User: The target is a DUF5629 domain-containing protein from the Pseudomonas syringae group.

Target sequence: MTTTPTTLLAALEATTMLEIDGLHAWDFSLGDELNVECMDGRERKVWRFSKAQVDAATFDESLQSWVINDGNADHRIICLDAFTPSDEDDSAQD

Starting antibody Fv: VH: QVQLQQSGAELMKPGASVKISCKATGYSKVGKVIAWVKQRPGHGLEWIGEILVAAGRTNYNEKFKGKATFTADTSSNTAYMQLSSLTSEDSAVYYCARLLKLYNVFHYWGQGTTLTVSS VL: DIQMTQTTSSLSASLGDRVTISCRASQDIDDNLNWYQQKPDGTVKLLIYYTDFLQSGVPSRFSGSGSGTDYSLTISNLEQEDIATYFCQQGDSEPLTFGGGTKLEIK

In silico complex, binder last:
Amino acid sequence: MTTTPTTLLAALEATTMLEIDGLHAWDFSLGDELNVECMDGRERKVWRFSKAQVDAATFDESLQSWVINDGNADHRIICLDAFTPSDEDDSAQD
Amino acid sequence: QVQLQQSGAELMKPGASVKISCKATGYSKVGKVIAWVKQRPGHGLEWIGEILVAAGRTNYNEKFKGKATFTADTSSNTAYMQLSSLTSEDSAVYYCARLLKLYNVFHYWGQGTTLTVSS
Amino acid sequence: DIQMTQTTSSLSASLGDRVTISCRASQDIDDNLNWYQQKPDGTVKLLIYYTDFLQSGVPSRFSGSGSGTDYSLTISNLEQEDIATYFCQQGDSEPLTFGGGTKLEIK
Repeated sequence: MTTTPTTLLAALEATTMLEIDGLHAWDFSLGDELNVECMDGRERKVWRFSKAQVDAATFDESLQSWVINDGNADHRIICLDAFTPSDEDDSAQD
Repeated sequence: QVQLQQSGAELMKPGASVKISCKATGYSKVGKVIAWVKQRPGHGLEWIGEILVAAGRTNYNEKFKGKATFTADTSSNTAYMQLSSLTSEDSAVYYCARLLKLYNVFHYWGQGTTLTVSS
Repeated sequence: DIQMTQTTSSLSASLGDRVTISCRASQDIDDNLNWYQQKPDGTVKLLIYYTDFLQSGVPSRFSGSGSGTDYSLTISNLEQEDIATYFCQQGDSEPLTFGGGTKLEIK
């Protein structure tokens, strides 16, 4: 069983898919910044967060989501695990 | 710009094992799922399975369970596939690819690694 | 398992032509159909995802269509660099499966 992540970074490392502000992310990655790309209909939308903004994110227990601020507004990130249907994988052999 | 760099071609004898590497470079450090694909003439492309590099979690096509084993080194952002008990049926080009799970899309592909198994 | 069928294994066309490559799934895949190009040197790239979304950097002469079990890739104004083998792939259910490929040649 995965433990509950204590930081957004730890949650992102365990996540195969996420939502931001109710949109499913097409792709997400972390380099110098966290980039989250979604398709809103036929339009691509990209959110960018600095490492400091990622580190400052807090978990909202009541809504089971992360809150991250981009310097202007709060955004909600929900981390999802698309591997869930097959939880008997062999990677756990240590 | 994301690139997947695979290890070089291998010439192996039946019964041996081989380990193929796939190193990701670029900005993709979280949520990286690396899939493996086999291409053999007359058999097309076959999905072998995938690994979430950061967590080491794996998912295998049932057909390849017992043949393929995936591992990863998060610090070097490298995925590995080991093929065991090699036979001539394992001779193929093997690709790694960045798999995006929303639509199960093979987004970026490595250059391929040719494996030849002959006595 | 979902079988993906590309009944045309080889296709010849002239520069400037419009070609259509067909792909059929053995069951409804809910528009989750992707297209790939494999060049003669073995390099593979994504062209189209989820039936008709064009991947970034892919020329607009490529387009996708279809629904249910029947899907198509169309290349308009065929160019020399389009010599390749084209594969469809369903992402709806595991195991993820590919079509057998359609090799496009310029006559």

All structures and changes in binding discussed here are predicted, and none is measured.

With each chain numbered sequentially, what happens in the first trial, VH L100Q/L102A?

Advisor: The pair is predicted to be deleterious, so the starting Fv remains the working design. Both leucines sit in CDR-H3, where Leu100 lies against target Trp26 and Asp27, and Leu102 against target Met17, His24 and Trp26. The variant has no reliable pose, so its contacts are unknown. Losing nonpolar surface around the tryptophan may be the cost, though neither substitution is tested alone.

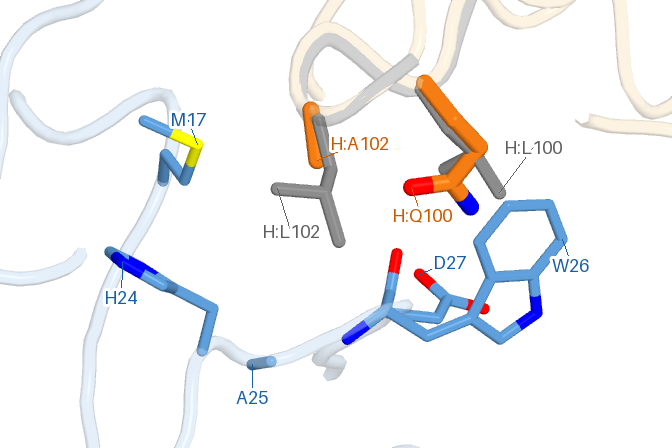
VH L100Q/L102A is laid onto the earlier pose near target Met17, His24, Trp26 and Asp27, with old side chains gray, new ones orange and target residues blue. Each close-up shows one of several predicted models, with close polar atoms joined by dashes; the text goes by what most predictions agree on, which may be fewer bonds.

User: What about VH Y27F/R57V?

Advisor: It ranks about the same, and the working design stays. In CDR-H1, Tyr27 touches target Ser29, while phenylalanine finds no lasting partner. In CDR-H2, Arg57 hydrogen-bonds to the backbone of target Ala14, forms a salt bridge with target Asp81 and rests on target Phe83. Valine keeps only the Phe83 contact, which VH Asn59 now shares. That packing may offset the lost polar bonds.

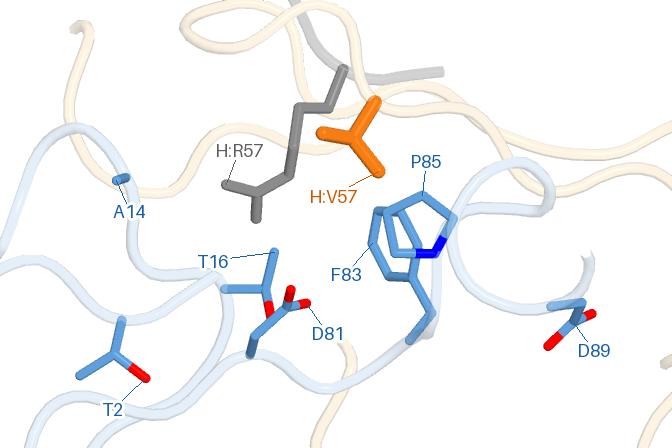
VH R57V is shown with target Ala14, Thr16, Asp81 and Phe83.

User: How does VH H107K with VL Y49F fare?

Advisor: The modelled interaction gets stronger, and this becomes the working design. At the end of CDR-H3, Lys107 keeps the histidine's contact with target Trp26 and adds a salt bridge to target Asp27, as suits a long, positively charged side chain. In the VL framework, Phe49 gives up the tyrosine's hydrogen bond to target Arg44, stays on Trp26 and gains target Met39. Either the charge pair or the added nonpolar contact could explain the gain.

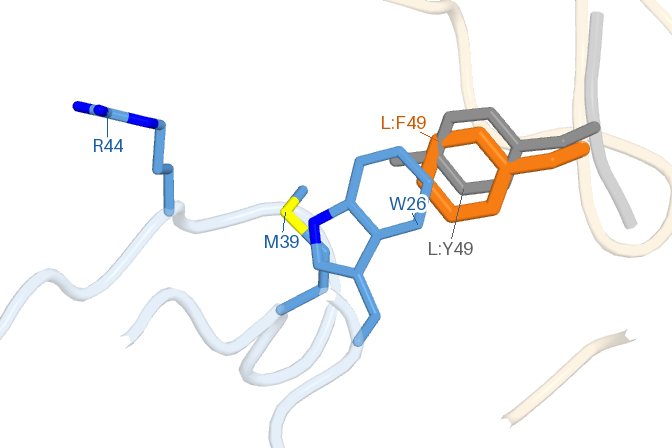
VL Y49F is shown with target Trp26, Met39 and Arg44.

User: And VH Y27N/L102H on that background?

Advisor: This pair is predicted to be beneficial and is carried forward. VH Tyr27 now only grazes target Leu30 and Gly31, and asparagine makes no consistent contact. VH His102 retains target His24 and Trp26 while exchanging Met17 for Ala25, so a flat, polar ring may suit this stretch. The backbone of VL Leu54 also gains a hydrogen bond to target Arg44. The credit cannot be divided between the substitutions.

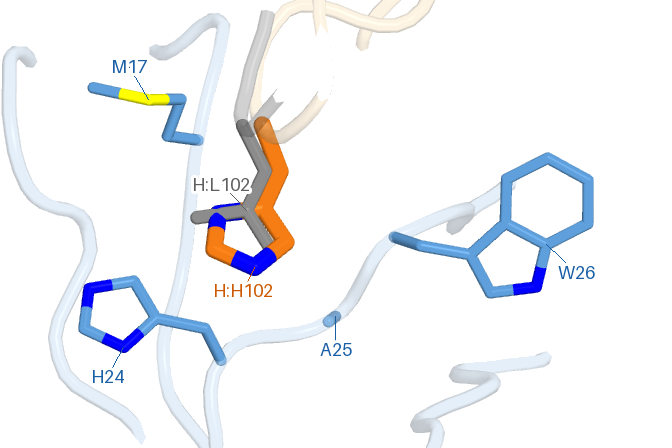
VH L102H is shown with target Met17, His24, Ala25 and Trp26.

User: What does VH K29Y/H102E do?

Advisor: It ranks worse and is dropped. VH Glu102 keeps the histidine's contacts with target His24, Ala25 and Trp26, even adding a hydrogen bond to His24. In CDR-H1, Lys29 brushes target Glu13, whereas tyrosine brushes target Leu30, and neighbouring VH Val30 loses target Ser29. Removing a positive charge and adding a negative one may be unfavorable against this acidic target, or CDR-H1 may sit less well.

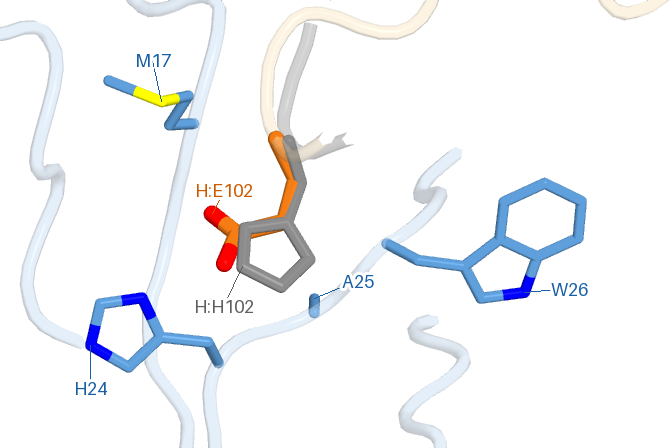
VH H102E is shown with target Met17, His24, Ala25 and Trp26.

User: What is the effect of VL D31N?

Advisor: It is predicted to be neutral and is not kept. Neither aspartate nor asparagine at this CDR-L1 position holds a contact with the target, which probably explains why the charge matters little here.

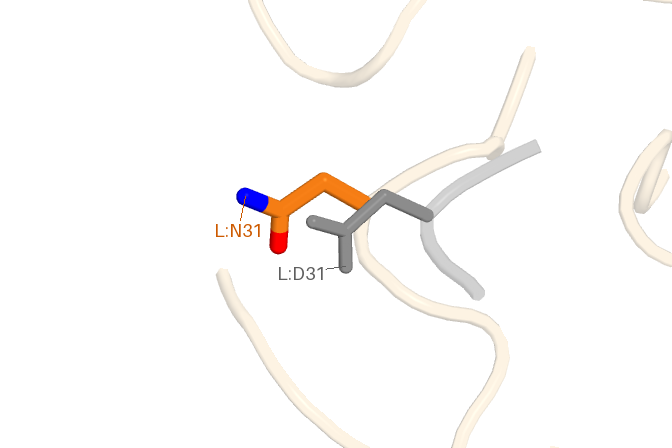
VL D31N is shown, with no target residue close enough to draw.

User: And VL D92Y?

Advisor: The modelled interaction is essentially unchanged, as is the working design. This CDR-L3 position makes no persistent target contact before or after, so the added aromatic ring appears to have nothing to rest against.

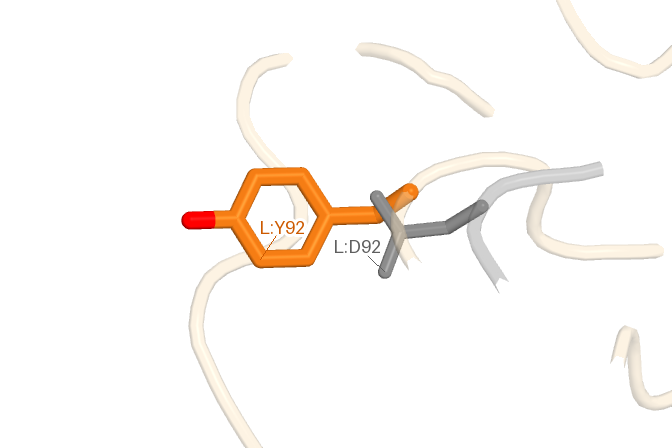
VL D92Y is shown, with no target residue within drawing range.

User: What comes of VH R57I with VL Q55A?

Advisor: The modelled interaction weakens, so both are set aside. VH Ile57 replaces the arginine's bonds to target Ala14 and Asp81 with packing against target Phe83 and Pro85, and VH Val33, Glu50 and Leu52 also meet Phe83. In CDR-L2, alanine loses the glutamine's faint touch on target Trp26. Elsewhere, the salt bridge from VH Arg98 to target Asp27 disappears. Since valine at VH 57 is tolerated in an earlier pair, losing the arginine may not be the whole explanation.

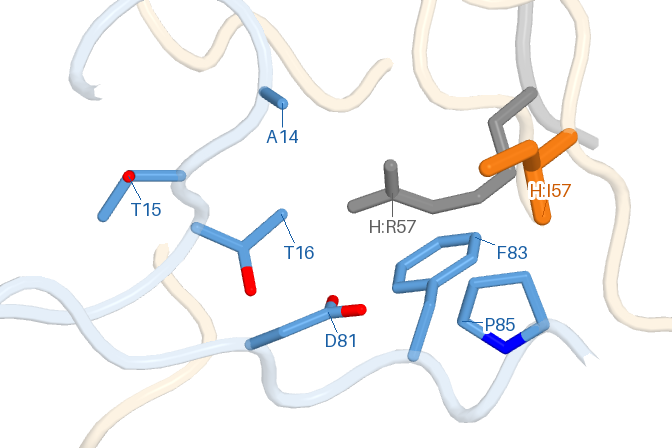
VH R57I is shown with target Ala14, Asp81, Phe83 and Pro85.

User: How does VH L52Y compare?

Advisor: It ranks far worse and is discarded. Leu52 in CDR-H2 fits against target Ala14 and Thr16, while tyrosine keeps Thr16 and trades Ala14 for target Phe83. VH Ala54 loses target Glu13, VH Arg57 loses its hydrogen bond to Ala14, and VH Lys101 loses Thr16, with VH Lys107 gaining some packing on target Asp27. As this is a single substitution, the cost belongs to the tyrosine, whose bulk probably displaces its neighbours.

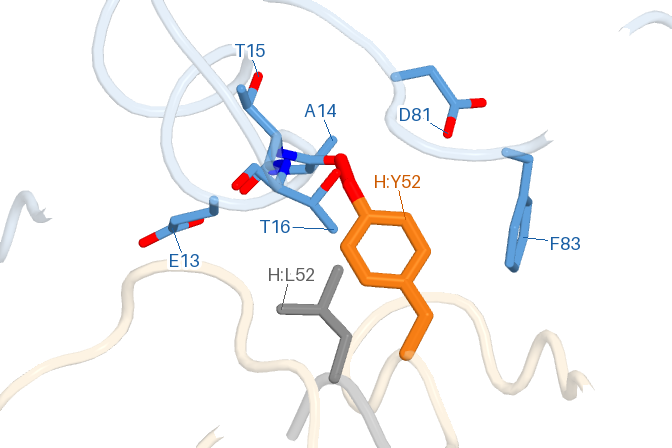
VH L52Y is shown with target Glu13, Ala14, Thr16 and Phe83.

User: What about VH R57Q/K107Y?

Advisor: This is predicted to be strongly deleterious, and the working design stands. VH Arg57 pairs with target Asp81 and bonds to the Ala14 backbone, while VH Lys107 pairs with target Asp27 and touches Trp26. Neither replacement is charged, so giving up both salt bridges together is a plausible cause. The variant's pose is too uncertain to confirm that.

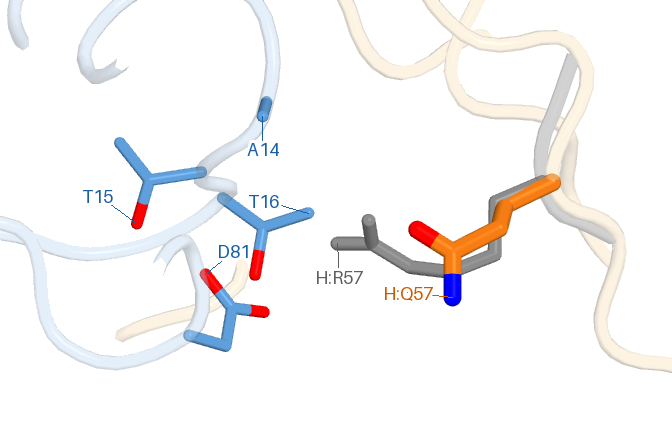
VH R57Q is laid onto the earlier pose beside target Ala14, Thr16 and Asp81.

User: What happens with VH L100A/Y103V?

Advisor: The ranking hardly moves, and the pair is not adopted. Though smaller, Ala100 still reaches target Trp26 and Asp27, and Val103 still reaches Trp26. The rest of CDR-H3 adjusts: His102 leaves target Ala25 and Trp26 for Met17, Lys101 loses Met17, and Lys107 gains a salt bridge to target Glu37. These exchanges may balance out, suggesting that VH 100 and 103 need not be large.

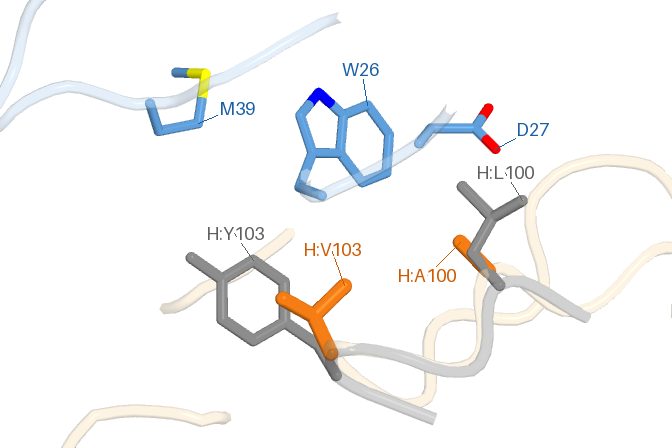
VH L100A/Y103V is shown with target Trp26, Asp27 and Met39.

User: And VH S28E/L52M?

Advisor: The modelled interaction gets weaker, so neither is retained. In CDR-H1, serine skims target Ser29, Leu30 and Gly31, while glutamate settles on Ser29. VH Met52 keeps the leucine's contacts with target Ala14 and Thr16 and adds Phe83, which VH Arg57 also touches. As with tyrosine at 52, VH Ala54 loses target Glu13 and Arg57 loses its bond to Ala14. That repetition suggests longer side chains unsettle CDR-H2, although the glutamate may contribute too.

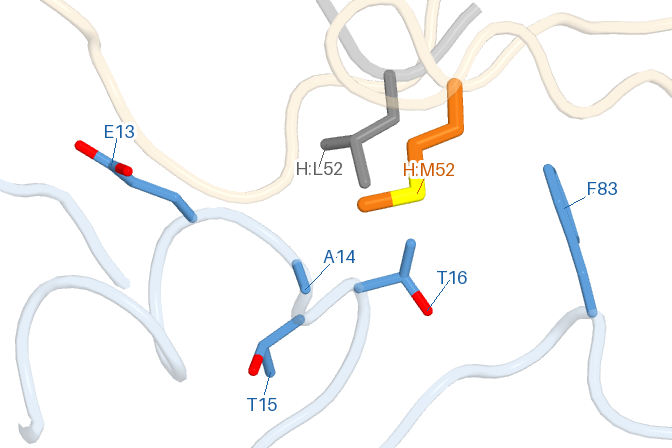
VH L52M is shown with target Glu13, Ala14, Thr16 and Phe83.

User: How does VH A54N/R57Y turn out?

Advisor: It ranks much worse and is left behind. VH Asn54 touches target Glu13 as alanine does, but VH Tyr57 exchanges the bonds to target Ala14 and Asp81 for contact with Phe83. VH Leu52 also gains Phe83, and VH Ser28 gains target Ser29. The new packing apparently fails to make up for the lost bonds or the added bulk, and the two substitutions cannot be judged separately.

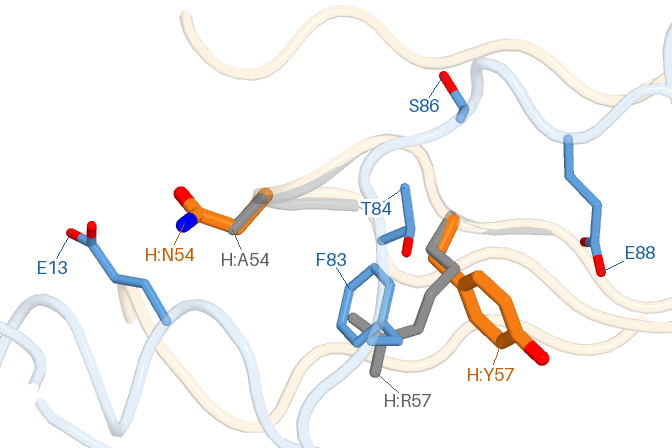
VH A54N/R57Y is shown with the old binder laid onto the new pose, near target Glu13, Phe83 and Thr84.

User: What does VH A55H/K101S do?

Advisor: The modelled interaction becomes far weaker, leaving the working design as it is. Ala55 in CDR-H2 lies just within reach of target Glu13, and Lys101 in CDR-H3 stretches along target Thr16 and Met17. No dependable pose emerges for the variant. Histidine might crowd CDR-H2, or serine might be too short to replace the lysine, whose charge is also lost.

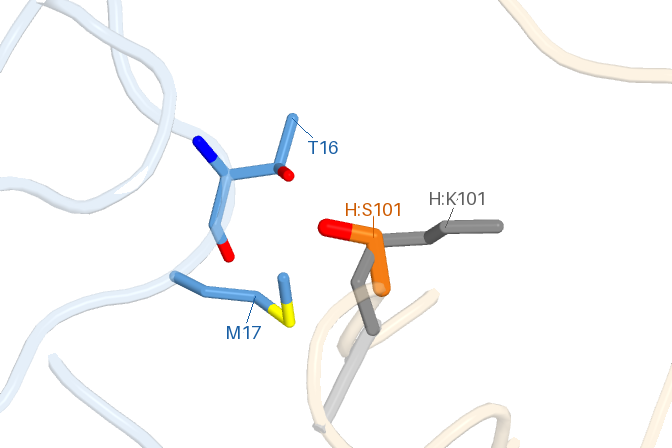
VH K101S is laid onto the earlier pose beside target Thr16 and Met17.

User: What is the effect of VH K32L?

Advisor: It is predicted to be strongly beneficial and joins the working design. Neither lysine nor leucine at this CDR-H1 position makes a stable target contact, so direct contacts do not explain the gain. Nearby, however, VH Asn27 now rests against target Leu30, and VH Ser28 forms a backbone-to-backbone hydrogen bond with it. Leucine may favor a loop shape that lines up with this target strand.

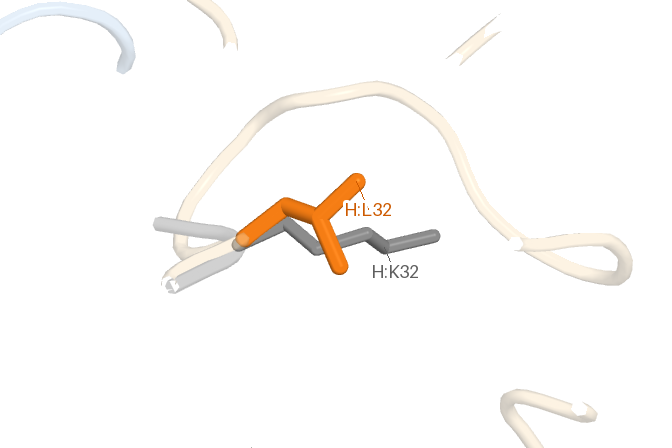
VH K32L is shown, with no target residue near enough to draw.

User: Which design is best overall?

Advisor: The one carrying VH Y27N/K32L/L102H/H107K and VL Y49F. It ranks far better than the start, and its interface is predicted with confidence.

Final sequences: VH: QVQLQQSGAELMKPGASVKISCKATGNSKVGLVIAWVKQRPGHGLEWIGEILVAAGRTNYNEKFKGKATFTADTSSNTAYMQLSSLTSEDSAVYYCARLLKHYNVFKYWGQGTTLTVSS VL: DIQMTQTTSSLSASLGDRVTISCRASQDIDDNLNWYQQKPDGTVKLLIFYTDFLQSGVPSRFSGSGSGTDYSLTISNLEQEDIATYFCQQGDSEPLTFGGGTKLEIK

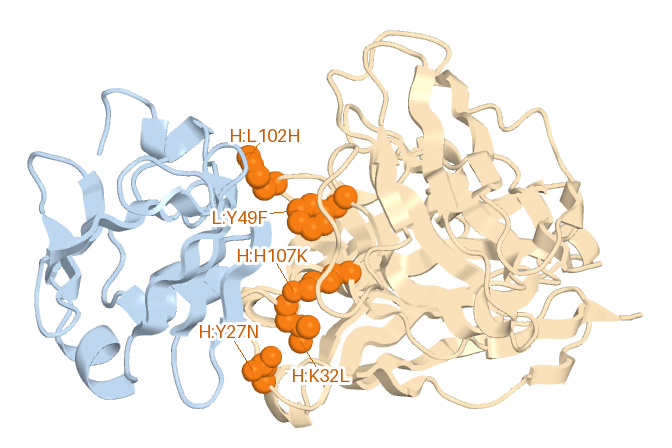
The final complex has the target in pale blue and the binder in pale orange, with side chains that differ from the start as orange spheres.

User: What does this target want from a binder?

Advisor: The predictions favor covering the target strand from Trp26 to Leu30. Trp26 is surrounded by VH Leu100, His102, Tyr103, Val105 and Lys107 and by VL Phe49, with smaller nonpolar residues tolerated at VH 100 and 103. Target Asp27 suits positive partners, here VH Arg98 and Lys107. Further along, VH Val30 provides compact nonpolar packing and VH Ser28 bonds to the Leu30 backbone, apparently helped by leucine at VH 32.

Around target Glu13 to Met17, the predictions favor leucine at VH 52, alanines at 54 and 55, and the long lysine at 101. Arginine at VH 57 links target Ala14 and Asp81, though one valine variant holds level. On the other side, VL Phe49 and Phe53 cover target Met39, and VL Asp52 pairs with target Arg42.

The predictions argue against enlarging VH 52, trading CDR-H2's bonds for contact with target Phe83, or removing positive charges that face the target, although much of this evidence comes from paired substitutions. The substitutions at VL 31 and 92, which make no steady contact, offer no predicted gain.